# Substitutions in a minibinder against a Curvibacter metalloprotease

The target is a neutral zinc metalloprotease from an unclassified Curvibacter, possibly just one domain of it.

Target sequence: MSAPNENKLASLRDRRHALLAQVAGLEIEIAMELNDRPAACEAQVRMFAEVAARRALRGLDLNGGQ

Starting minibinder: SNLFNDPDFDEMSDEEIEQYIRGHAEQHGRLLAFLKRQGASEEELERQIRGFVRKMLRIVPSRFADAVRRQLAEALRRYL

This is the structural model for those sequences.
Amino acid sequence: MSAPNENKLASLRDRRHALLAQVAGLEIEIAMELNDRPAACEAQVRMFAEVAARRALRGLDLNGGQ
Amino acid sequence: SNLFNDPDFDEMSDEEIEQYIRGHAEQHGRLLAFLKRQGASEEELERQIRGFVRKMLRIVPSRFADAVRRQLAEALRRYL
């Protein structure tokens, strides 16, 4: 079941991380306009987490789950 | 411009990677200015700066480490 679609699934997750990082980046700006300090900081954390997760997908294949 | 797009560095020129770094550094400078206006301590601002550098250095190609620091320093000068 899982083996035939692993490359497609990885590609879809990569694309989702890219889009979520973009959304989180916009959420930083929105939160600052709303004077929502916790939301601004959380959105930045989320933005970088999404970028890092995209890179970790490649690292997990090579390094066995860091 | 695509300054906040999640990058594929393998398909980007050095100039495009520099612009990506600059865009993030500029946003971080604005965030730091915002945090300062919201009453964040100097300790919290320094923690945020260190965290940003650490995160950027983990995601950009290692040859851009000086660019990250340079672009952040410029953003700090502009916004703080």

All structures and binding effects described here are computational predictions, with no experimental measurements behind them.

1. What happens when the binder's Phe4, a loop residue that only grazes the target's Gln22, is changed to Ser? The substitution is predicted to be neutral. Ser4 makes no lasting contact, and the ring apparently contributes little in this pose. The starting design remains the parent.

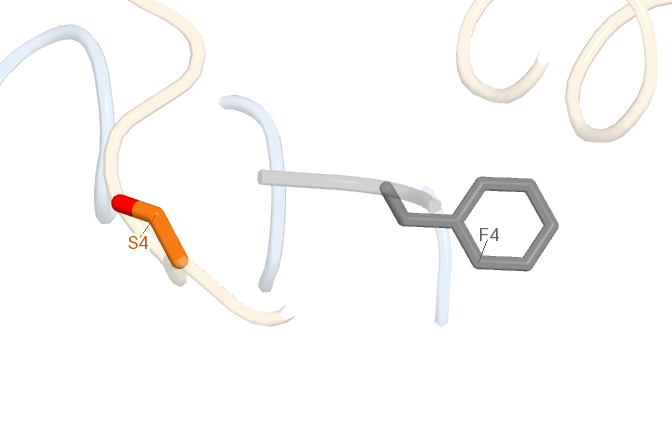
Phe4 to Ser, with the old binder laid onto the new pose; close-ups show old side chains in gray, new ones in orange and target residues in blue, though none is near enough here. Dashes in these pictures mark polar contacts in a single prediction; the text goes by what most predictions agree on, which may be fewer bonds.

2. How does Pro7 to Gly fare, at a loop position that just brushes the target's Arg54? It is predicted to improve binding, and this candidate becomes the parent. Gly7 itself only skims the target's Val51 and Arg54, but binder Phe4 now rests against Arg15 and Leu19 and forms a backbone hydrogen bond with Arg54. Trading rigid proline for flexible glycine probably lets the loop settle onto the target.

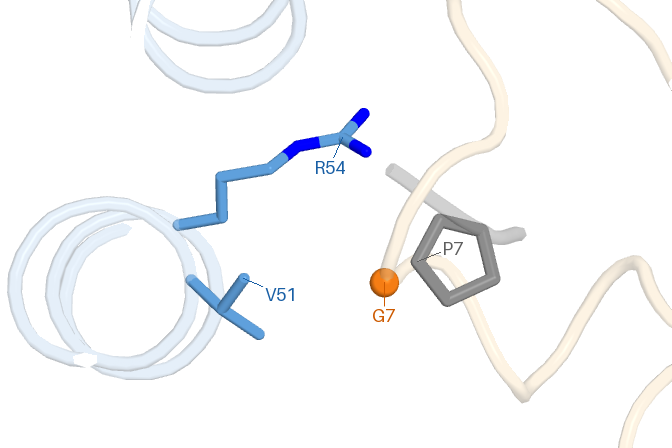
Pro7 to Gly, with target Val51 and Arg54.

3. Lys55, in the binder's second helix, lies against the target's Phe48; what does changing it to Asn do? The effect is predicted to be neutral, so the parent stays. Asn55 still meets Phe48, and binder Leu3 picks up a contact with the target's Gln22. Lysine's charge and length seem dispensable here.

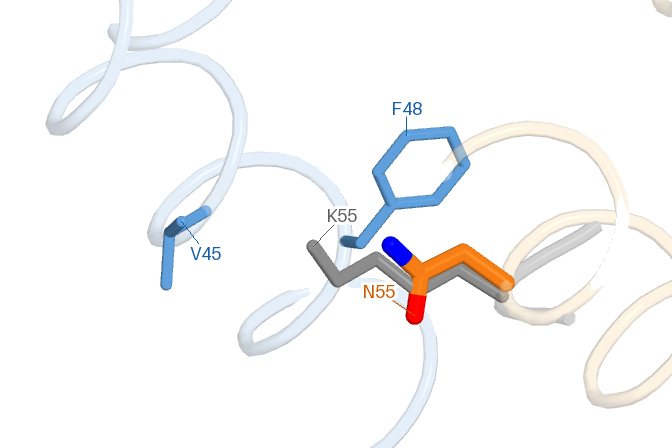
Lys55 to Asn, with target Val45 and Phe48.

4. What about Gln27 to Asn, in the binder's first helix? The glutamine leans on the target's Ile28 and hydrogen-bonds to Glu29 and the backbone of Gly25. This substitution is predicted to be strongly deleterious and is dropped. The candidate cannot be placed reliably on the target, so its contacts are unknown. Asparagine has the same amide on a chain one carbon shorter, which may leave those partners out of reach.

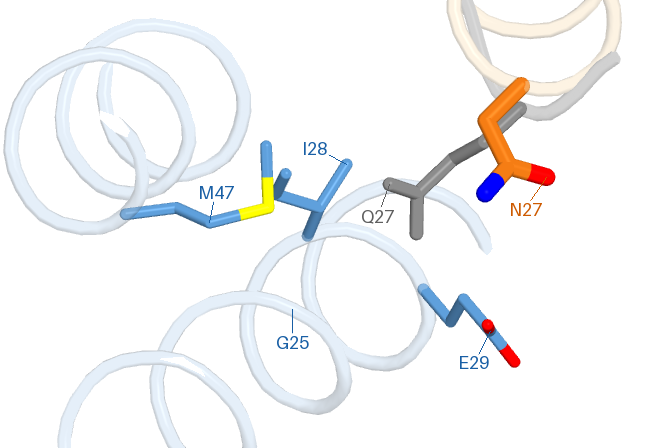
Gln27 to Asn, with target Gly25, Ile28, Glu29 and Met47.

5. The binder's loop residue Asp8 forms a salt bridge with the target's Arg58, so what follows from Asp8 to Asn? The change is predicted to be neutral, and the parent is retained. Asn8 lies against the same arginine and hydrogen-bonds to it, which may make up for the lost charge pairing.

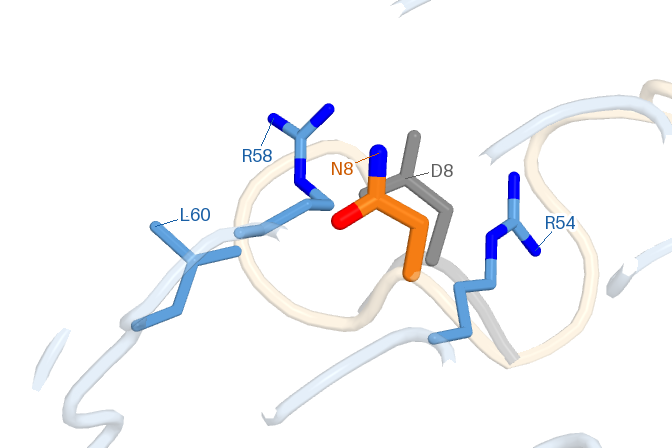
Asp8 to Asn, with target Arg54, Arg58 and Leu60.

6. What comes of pairing Leu31 to Ile with Leu57 to Arg? Binder Leu31, in the first helix, nestles against the target's Met32 and Gln44, while Leu57, in the second, has no consistent target contact. Together they are predicted to impair binding severely, and neither is kept. Ile31 holds both partners and adds Ile28, and Arg57 stays off the target. Elsewhere, binder Phe4, Leu35 and Ile59 lose their packing with the target's Leu19, Cys41 and Arg55, respectively. Either isoleucine's branching or the new charge could shift the helices; the two cannot be separated here.

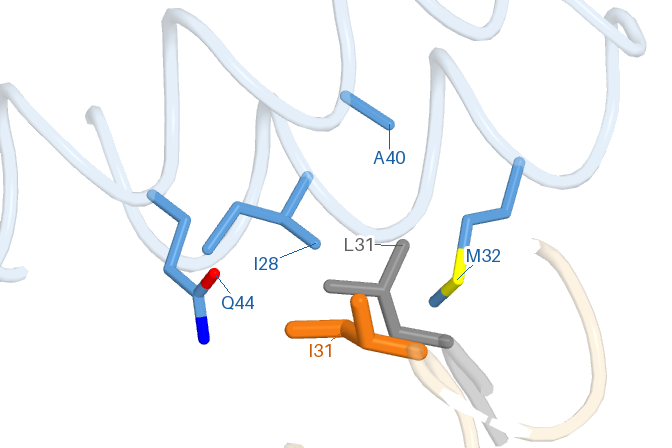
Leu31 to Ile, with target Ile28, Met32, Ala40 and Gln44.

7. How does the design respond to Lys55 to Ser, at the binder position beside the target's Phe48? This substitution is predicted to be neutral and is not carried forward. Serine keeps the Phe48 contact, and binder Leu3 again reaches the target's Gln22. As with asparagine, a shorter polar side chain seems sufficient.

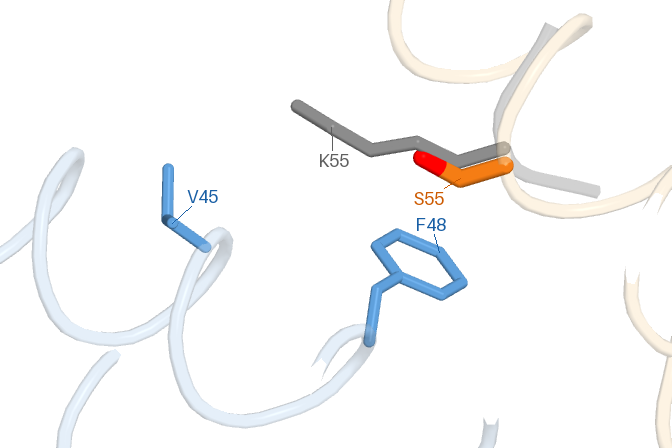
Lys55 to Ser, with target Val45 and Phe48.

8. Does Asp10 to Glu matter, given that this binder loop residue has no stable contact with the target? It is predicted to be beneficial, making this candidate the parent. Glu10 forms a salt bridge with the target's Arg55, and binder Gly7 gains a backbone hydrogen bond to that same residue. The extra carbon likely brings the carboxylate within range of the arginine.

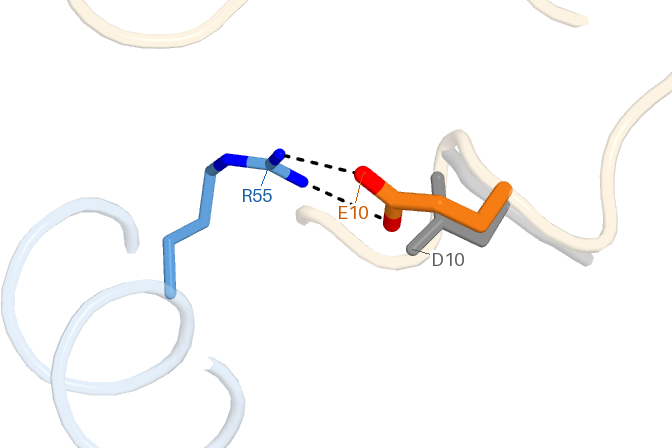
Asp10 to Glu, with target Arg55.

9. And Ser62 to Ala, at another binder loop position with no persistent target contact? Binding is predicted to be unchanged, and the parent stands. Alanine does not engage the target either, so the hydroxyl appears unimportant.

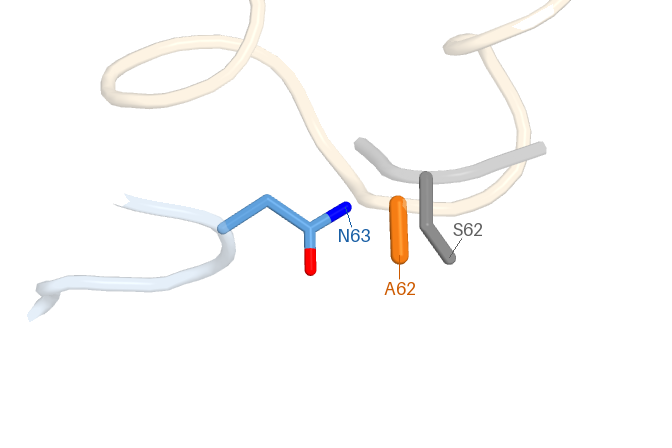
Ser62 to Ala, with target Asn63.

10. What is the effect of Met56 to Ala, where the binder's second helix presses against the target's Phe48? The prediction is strongly deleterious, so Met56 stays. Ala56 hardly reaches the ring, and binder Gly7 loses its backbone hydrogen bond to the target's Arg55. A methyl group probably cannot replace the nonpolar surface that methionine offers Phe48.

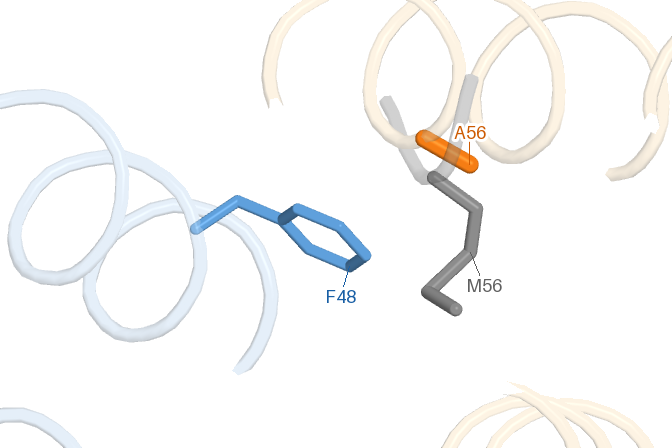
Met56 to Ala, with target Phe48.

11. What happens when Asp8 to Asn is combined with His24 to Arg? In the parent, Asp8 is salt-bridged to the target's Arg58, and His24, in the first helix, sits against the target's Met47. The pair is predicted to improve binding, and both enter the parent. Asn8 hydrogen-bonds to Arg58, while Arg24 keeps the Met47 contact. Asn8 alone was predicted to be neutral in an earlier parent, which points toward Arg24, but that substitution is never tested alone and the contacts do not explain the gain.

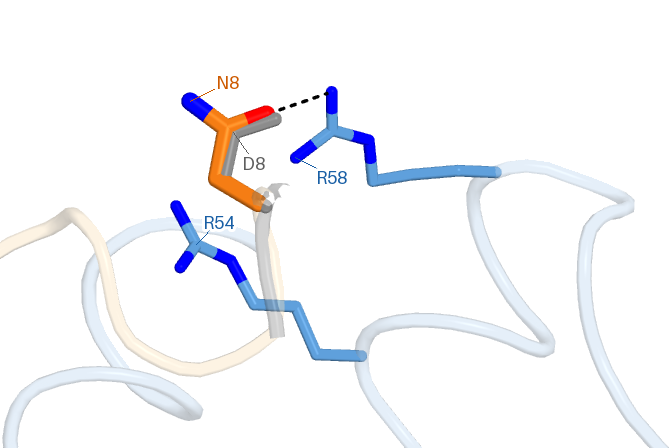
Asp8 to Asn, with target Arg54 and Arg58.

12. The binder's own Arg58, in the second helix, has no regular partner on the target; what does changing it to Lys bring? The result is predicted to be neutral, leaving the parent as it is. Lys58 preserves the charge and likewise stays unengaged.

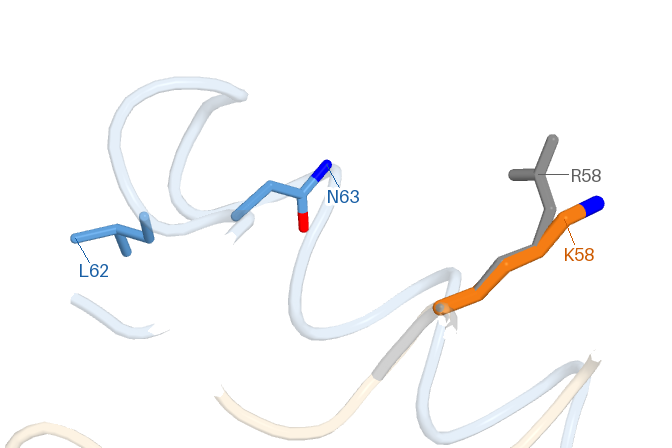
Binder Arg58 to Lys, with target Leu62 and Asn63.

13. How do Leu3 to Trp and Leu35 to Gln perform together? The binder's loop residue Leu3 lightly touches the target's Ala18 and Gln22, and Leu35, in the first helix, fits against Arg37 and Cys41. This candidate is predicted to be deleterious and is set aside. Trp3 finds no lasting contact, while Gln35 keeps both partners and adds a hydrogen bond to Arg37. The cost could come from a bulky ring that fails to settle, a polar amide in a spot suited to leucine, or both.

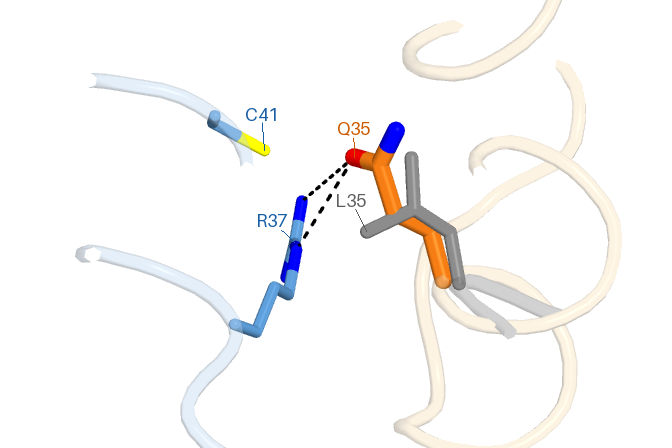
Leu35 to Gln, with target Arg37 and Cys41.

14. What does Gly7 to Trp do to the binder's loop, where the glycine makes a backbone hydrogen bond with the target's Arg55? It is predicted to impair binding, and glycine is kept. Trp7 lies against the target's Val51, and binder Leu3 gains a backbone hydrogen bond to Gln22, but position 7 loses its bond to Arg55. With glycine outranking both proline and tryptophan, a small, flexible residue seems to suit this spot.

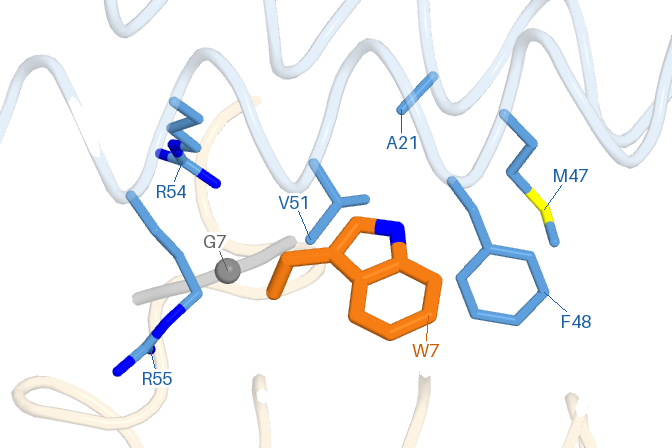
Gly7 to Trp, with target Val51, Arg54 and Arg55 among the residues drawn.

15. Binder Leu31 is tucked against the target's Met32 and Gln44; how does Leu31 to Gln compare? The substitution is predicted to be deleterious and is not adopted. Gln31 still touches Met32 and hydrogen-bonds to Gln44 and the backbone of Ala40. Those bonds probably do not repay the cost of removing water from an amide and giving up leucine's nonpolar fit.

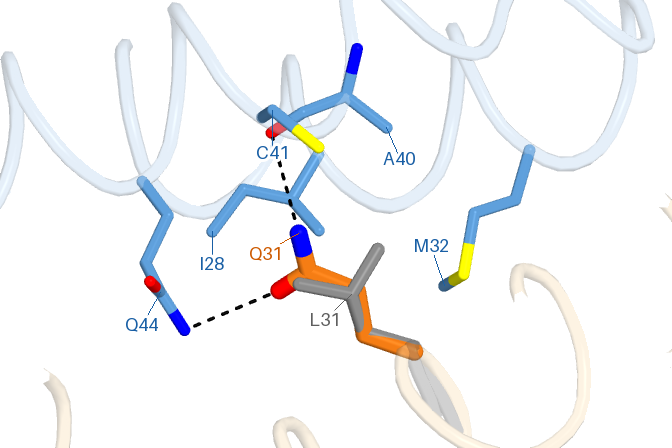
Leu31 to Gln, with target Ile28, Met32, Ala40, Cys41 and Gln44.

16. What follows from Asn8 to Ala, at the binder loop position that hydrogen-bonds to the target's Arg58? It is predicted to be neutral, so Asn8 remains. Ala8 only brushes the target's Arg54 and Arg58, and binder Asp6 loses a hydrogen bond to Gln22. Aspartate, asparagine and alanine give similar results in their respective comparisons, suggesting that the link to Arg58 adds little.

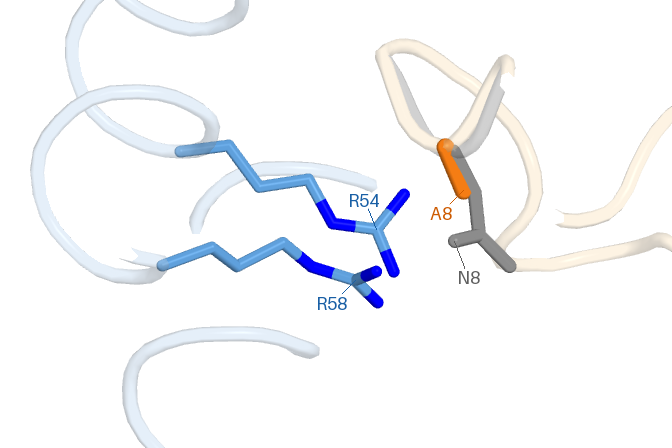
Asn8 to Ala, with target Arg54 and Arg58.

17. What results from Phe9 to Tyr alongside Lys55 to Asn? The binder's loop residue Phe9 rests on the target's Arg55, and binder Lys55 on Phe48. The combination is predicted to impair binding, and the parent is retained. Asn55 keeps its contact, but Tyr9 leaves Arg55 and merely skims the target's Arg54 and Arg58. Binder Ile59 gains packing with Arg55, yet Phe4 and Asp6 lose their backbone hydrogen bonds to Arg54, and Asp6 its bond to Gln22. Since Asn55 alone was predicted to be neutral in an earlier parent, tyrosine's hydroxyl may be unsettling the loop, though Tyr9 is not tested alone.

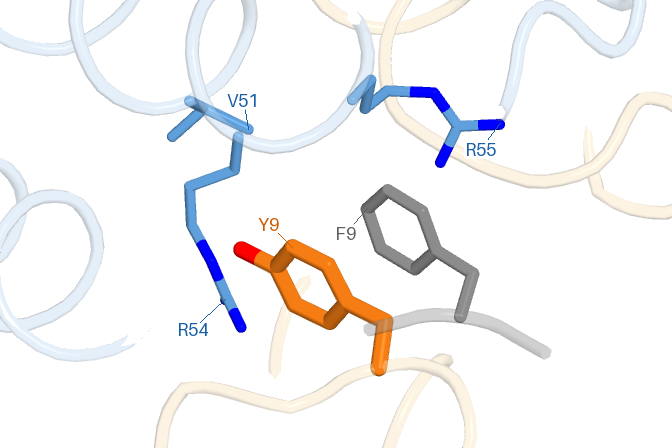
Phe9 to Tyr, with target Val51, Arg54 and Arg55.

The best design is candidate 11, carrying Pro7 to Gly, Asp8 to Asn, Asp10 to Glu and His24 to Arg. It is predicted to bind far better than the starting design, with a confidently modelled interface.

Final minibinder: SNLFNDGNFEEMSDEEIEQYIRGRAEQHGRLLAFLKRQGASEEELERQIRGFVRKMLRIVPSRFADAVRRQLAEALRRYL

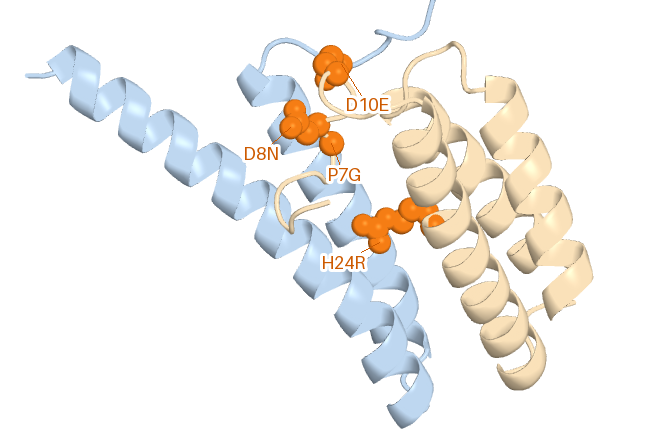
The final complex, with the target in pale blue, the binder in pale orange and the substituted side chains as orange spheres.

For this target, the predictions favor a pliable binder loop along its Arg54 and Arg55: glycine at position 7, a long acidic side chain at 10 and, less certainly, phenylalanine at 9. In that arrangement, binder Phe4 also reaches the target's Arg15, Ala18 and Leu19.

On the binder's helices, they favor glutamine at 27 to reach the target's Gly25 and Glu29, leucine at 31 against Met32 and Gln44, and a sizeable nonpolar residue such as methionine at 56 against Phe48. Arg24 beside the target's Met47 and Leu35 beside Cys41 have support only from paired substitutions. Binder His28, Arg30, Phe34, Phe52 and Ile59 also line the interface but remain untested, while positions 8, 55, 58 and 62 tolerate the alternatives tried.

The predictions argue against shortening binder residues 27 or 56, placing proline or a bulky ring at 7, or trading nonpolar packing at 31 for extra hydrogen bonds.